Biochemist: The target is the zinc-binding domain of primase-helicase: MKPMMGSNGLLECHKCGSLDVYACVKGSAWIIECNDCGKKGGEYLRLCTAVRSWNTRGGQLYTVEDYKHDALERKHGL

The starting antibody Fv, with heavy (HC) and light (LC) chains each numbered sequentially, is: VH: QVQLQESGPGLVKPSQTLSLTCSFSGFSLSALGLAVGWIRQPSGKGLEWLAMIGGGGYEQYNPSLKSRLTISKDTSKNQVSLKITSVTAADTAVYFCARVYNEYFDYWGQGTLVTVSS VL: DIQMTQSTSSLSASVGDRVTITCRASQRIDGLLAWYQQKPGKAVKLLIYYADKLQSGVPSRFSGSGSGTDYTLTISSLQQEDFATYFCQQYFQNLPTFGQGTKLEIK

Structural biologist: All structures and outcomes here are computed, with no experimental confirmation.

Biochemist: Do serine in place of HC Gly56 and aspartate in place of HC Glu103 strengthen binding?

Structural biologist: No, predicted binding weakens, so the start remains our reference. There, Gly56 grazes the target, while Glu103 meets target Leu45 and Arg46 and hydrogen-bonds to Thr49. The variant has no reliable pose to explain the loss.

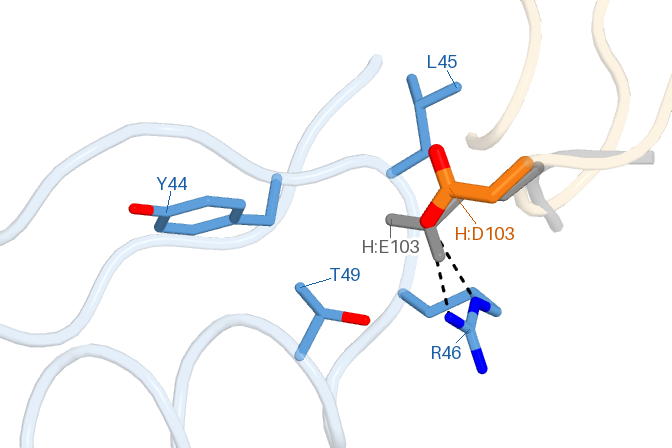
Aspartate in place of HC Glu103 near target Leu45, Arg46 and Thr49, with the old side chain gray, the new orange and the target blue. In every panel, a dashed line is a polar contact in that particular model; only those that persist from model to model count as bonds in the text.

Biochemist: With that aspartate and isoleucine in place of HC Leu34, does the antibody attach better?

Structural biologist: Yes, it is predicted to, and both mutations carry forward. Ile34 keeps a backbone hydrogen bond to target Ser28. The shorter Asp103 trades target Thr49 for a salt bridge with Arg46, which also gains bonds from the HC Asn102 and LC Phe92 backbones. That suggests Ser56 causes the previous loss.

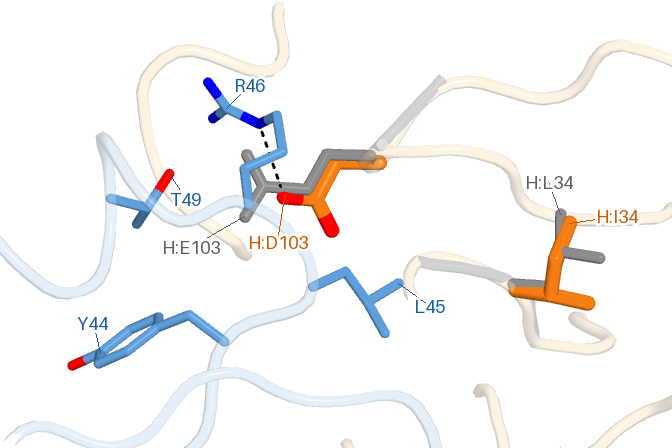
HC Asp103 and Ile34, with target Leu45, Arg46 and Thr49.

Biochemist: What happens with aspartate in place of both HC Asn102 and LC Asn94?

Structural biologist: Predicted binding deteriorates, so the reference stands. The two still meet target Arg46 and Tyr44 respectively, leaving the decline unexplained by contacts.

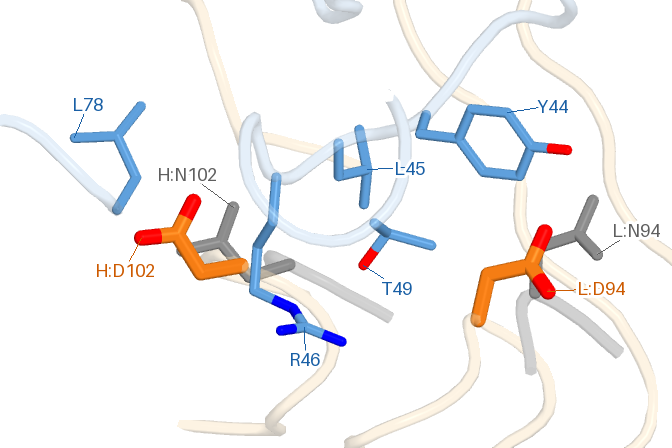
HC Asp102 and LC Asp94, with target Tyr44 and Arg46.

Biochemist: Do tryptophan in place of HC Asn102 and glutamine in place of LC Phe92 tighten the hold?

Structural biologist: No, modelled binding is far weaker, with no dependable pose. Tryptophan may crowd target Arg46, and glutamine removes the ring lying against target Arg52.

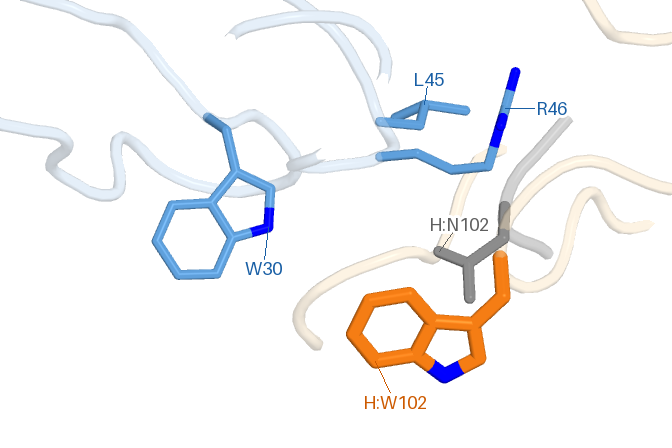
HC Trp102 overlaid on the reference pose, near target Trp30, Leu45 and Arg46.

Biochemist: Is attachment better with histidine in place of HC Gln60 and lysine in place of LC Asn94?

Structural biologist: No, it is predicted to be much poorer. In the reference, Gln60 brushes target Glu43 and Asn94 rests on target Tyr44. Lysine might suit this arginine-bearing surface badly, but the variant's placement is uncertain.

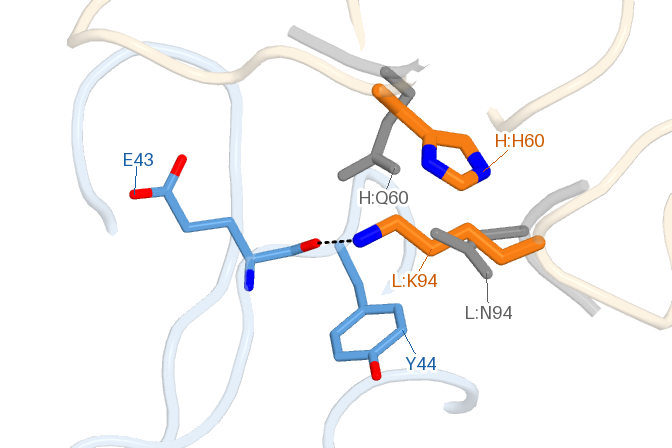
HC His60 and LC Lys94, with target Glu43 and Tyr44.

Biochemist: What follows from serine in place of HC Gly55 and tyrosine in place of LC Phe92?

Structural biologist: Computed binding falls sharply, without a trustworthy pose. Gly55 bonds backbone to backbone with target Ser28, perhaps leaving no room for a side chain, though this pair cannot separate the mutations.

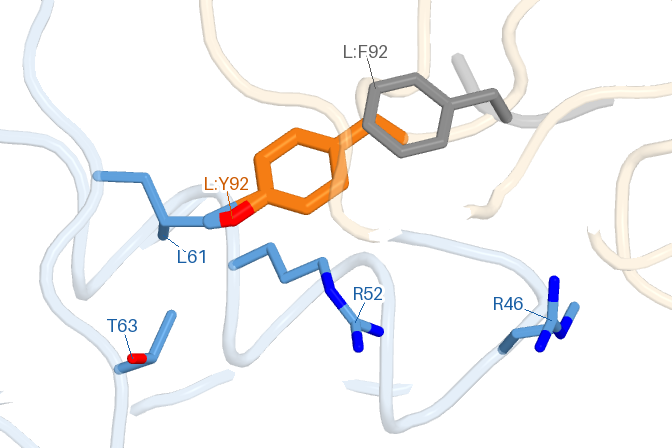
LC Tyr92, with target Arg46 and Arg52.

Biochemist: Do phenylalanine in place of HC Tyr58 and aspartate in place of LC Asn94 strengthen binding?

Structural biologist: No, predicted binding stays roughly level, and neither is kept. The ring still covers target Glu43 and Leu45, so its hydroxyl seems dispensable. Asp94 still meets target Tyr44 and appears tolerated, implicating HC Asp102 in the double-aspartate variant.

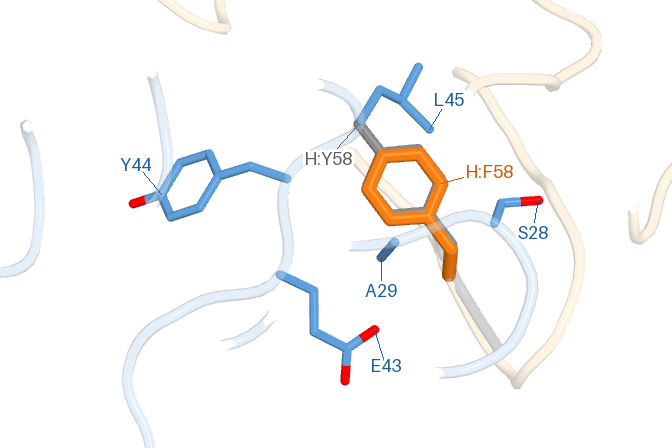
HC Phe58, with target Glu43 and Leu45.

Biochemist: Does the antibody attach better with aspartate in place of HC Gly57 and tyrosine in place of LC Leu32?

Structural biologist: Yes, modelled attachment improves, making this the reference. The old residues only skim the target. Now Asp57, in CDR-H2, forms a salt bridge with target Lys26, and the larger Tyr32, in CDR-L1, reaches target Cys48. Either or both could help.

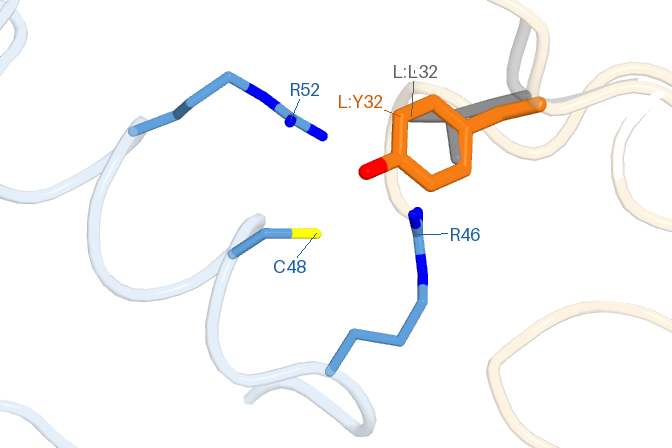
LC Tyr32, with target Arg46, Cys48 and Arg52.

Biochemist: What happens with histidine in place of HC Leu32 and phenylalanine in place of LC Tyr32?

Structural biologist: Predicted binding deteriorates greatly. Leucine nestles against target Val25, Ala29 and Trp30, whereas the more polar histidine retains only Val25. Phenylalanine still touches target Cys48, so lost hydrophobic packing in CDR-H1 is the likelier cause.

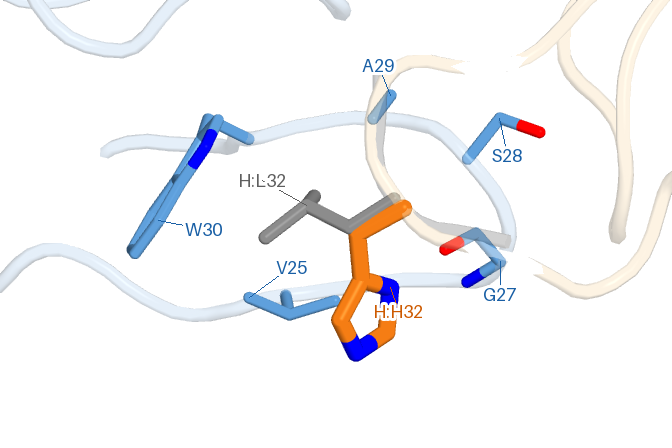
HC His32, with target Val25, Ala29 and Trp30.

Biochemist: Do tyrosine in place of HC Leu32 and leucine in place of HC Gly33 strengthen the hold?

Structural biologist: No, it is expected to be far weaker, and the pose is unresolved. Gly33 hydrogen-bonds to the backbone of target Ser28, so added bulk here or next door may force the loops apart.

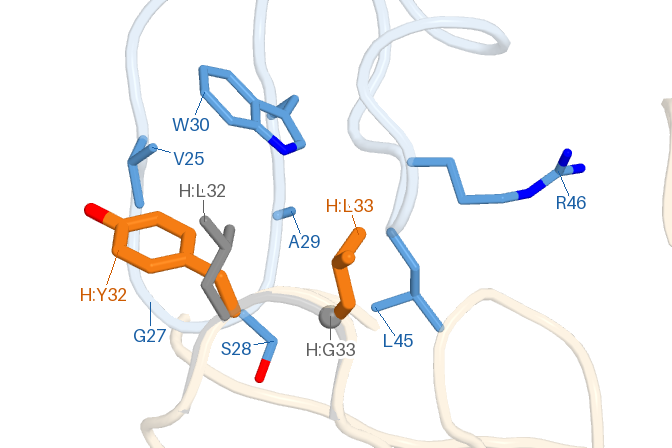
HC Tyr32 and Leu33 overlaid on the reference pose, near target Val25, Ser28 and Trp30.

Biochemist: Is attachment better with isoleucine in place of HC Gly33 and glutamate in place of HC Asn102?

Structural biologist: No, computed attachment is much worse, with no credible pose. Branched isoleucine could disrupt the bond to target Ser28, and the longer glutamate could disturb the fit against target Arg46.

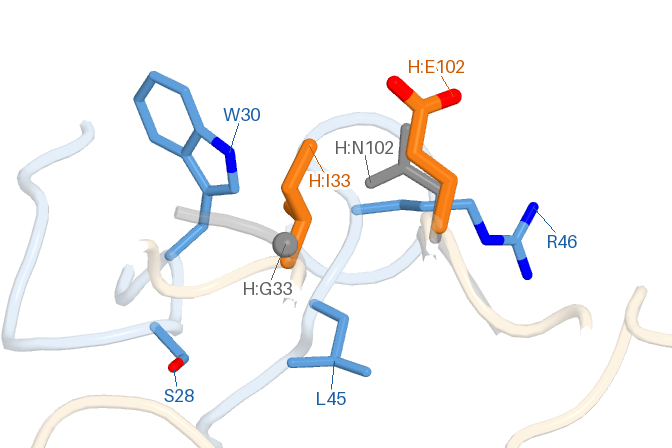
HC Ile33 and Glu102 overlaid on the reference pose, near target Ser28 and Arg46.

Biochemist: How does binding respond to asparagine in place of HC Gly33 and arginine in place of HC Gly54?

Structural biologist: It is predicted to drop steeply. Both glycines lie beside target Ser28, Gly54 only just touching it. Crowding is plausible, although the new contacts are uncertain.

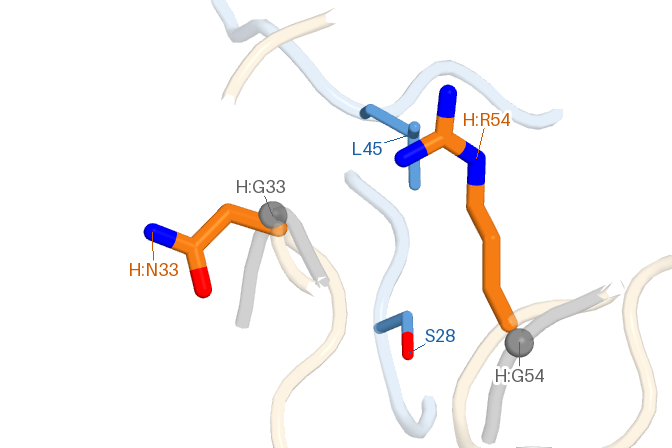
HC Asn33 and Arg54 overlaid on the reference pose, near target Ser28 and Leu45.

Biochemist: Do tyrosine in place of LC Phe92 and aspartate in place of LC Gln93 strengthen binding?

Structural biologist: Yes, predicted binding strengthens, and both join the reference. Tyr92 keeps phenylalanine's contacts and adds a hydrogen bond to target Arg52. Asp93 bonds through its backbone to target Arg46, which glutamine hardly reaches. Tyrosine's earlier poor showing therefore probably reflects its partner, HC Ser55.

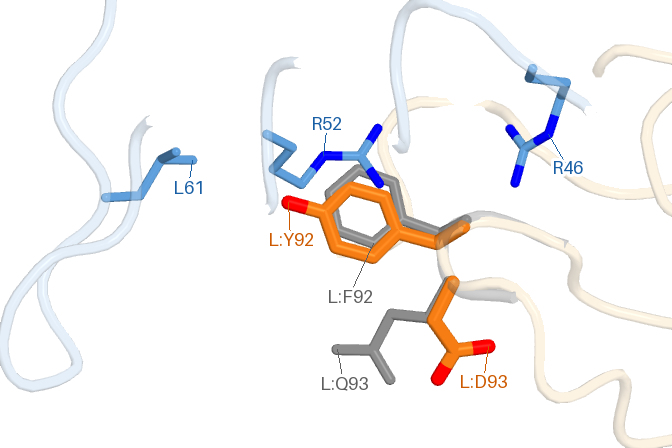
LC Tyr92 and Asp93, with target Arg46 and Arg52.

Biochemist: Does it attach better with tryptophan in place of HC Leu32 and phenylalanine in place of HC Gly33?

Structural biologist: No, modelled attachment is far poorer, with no settled pose. Two large rings probably overfill the space that leucine and glycine occupy beside target Val25, Ser28 and Trp30.

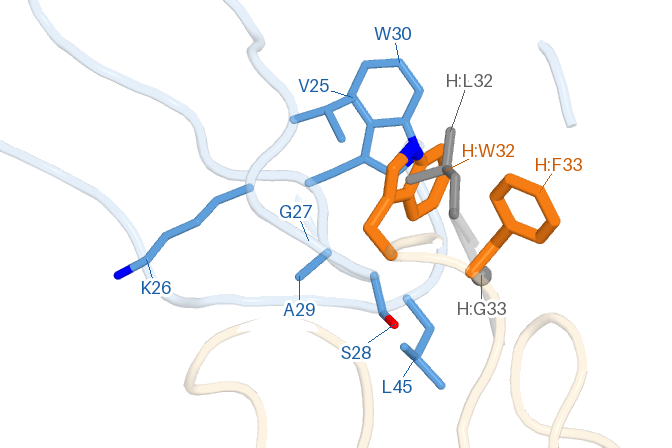
HC Trp32 and Phe33 overlaid on the reference pose, near target Val25, Ser28 and Trp30.

Biochemist: What happens with glutamine in place of HC Gly55 and methionine in place of HC Tyr58?

Structural biologist: Predicted binding deteriorates severely. Gln55 presses on target Gly27 and keeps one bond to Ser28 but loses the backbone-to-backbone one. HC Leu29 and Ala31 lose their Ser28 bonds, HC Asp57 its packing against target Lys26, and Met58 the ring's contact with target Tyr44. New bonds from Met58 and HC Gln60 to target Glu43 apparently cannot compensate.

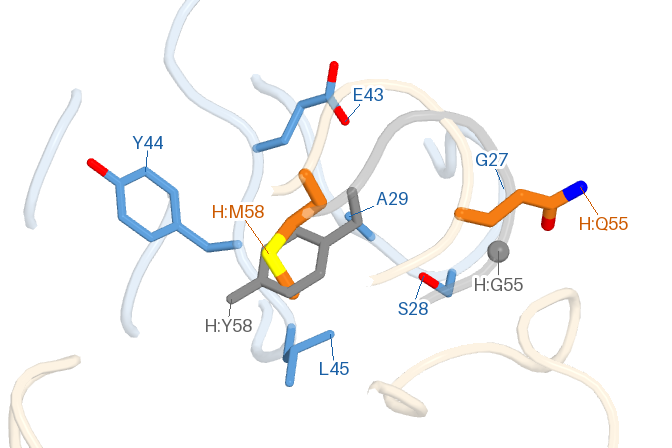
HC Gln55 and Met58, with target Gly27, Ser28 and Glu43.

Biochemist: Which design ranks highest overall?

Structural biologist: The one carrying HC Ile34, Asp57 and Asp103 with LC Tyr32, Tyr92 and Asp93, predicted to bind far better than the start: VH: QVQLQESGPGLVKPSQTLSLTCSFSGFSLSALGIAVGWIRQPSGKGLEWLAMIGGGDYEQYNPSLKSRLTISKDTSKNQVSLKITSVTAADTAVYFCARVYNDYFDYWGQGTLVTVSS VL: DIQMTQSTSSLSASVGDRVTITCRASQRIDGYLAWYQQKPGKAVKLLIYYADKLQSGVPSRFSGSGSGTDYTLTISSLQQEDFATYFCQQYYDNLPTFGQGTKLEIK

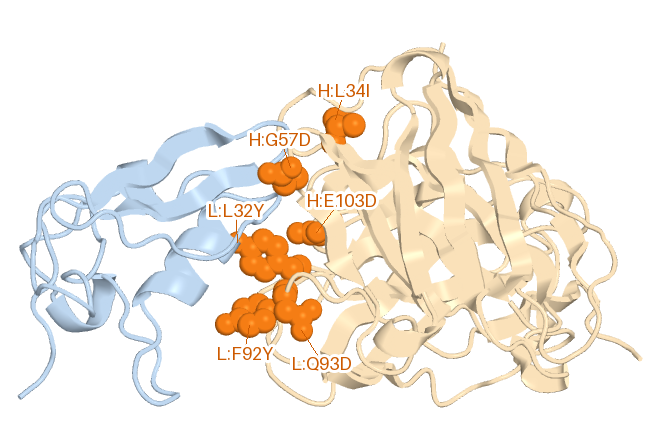
The final complex, target pale blue and antibody pale orange, with side chains differing from the start as orange spheres.

Biochemist: What does this target want from a binder?

Structural biologist: The predictions favor a close backbone fit around target Ser28, supplied by HC Leu29, Ala31, Gly33, Ile34 and Gly55. Beside it, they favor leucine at HC 32 against target Val25, Ala29 and Trp30, and an aromatic ring at HC 58 over target Glu43 and Leu45. Short acidic side chains at HC 57 and 103 pair with target Lys26 and Arg46. That arginine also takes backbone bonds from HC Asn102 and LC 91 to 93, while LC Tyr32 and Tyr92 meet target Cys48 and Arg52.

They disfavor replacing HC Gly33 or Gly55, putting rings at HC 32 and changing HC Asn102, with thinner evidence against HC Arg54 and Ser56, or HC His60 with LC Lys94. Since every variant carries two mutations, each single-position preference remains an inference.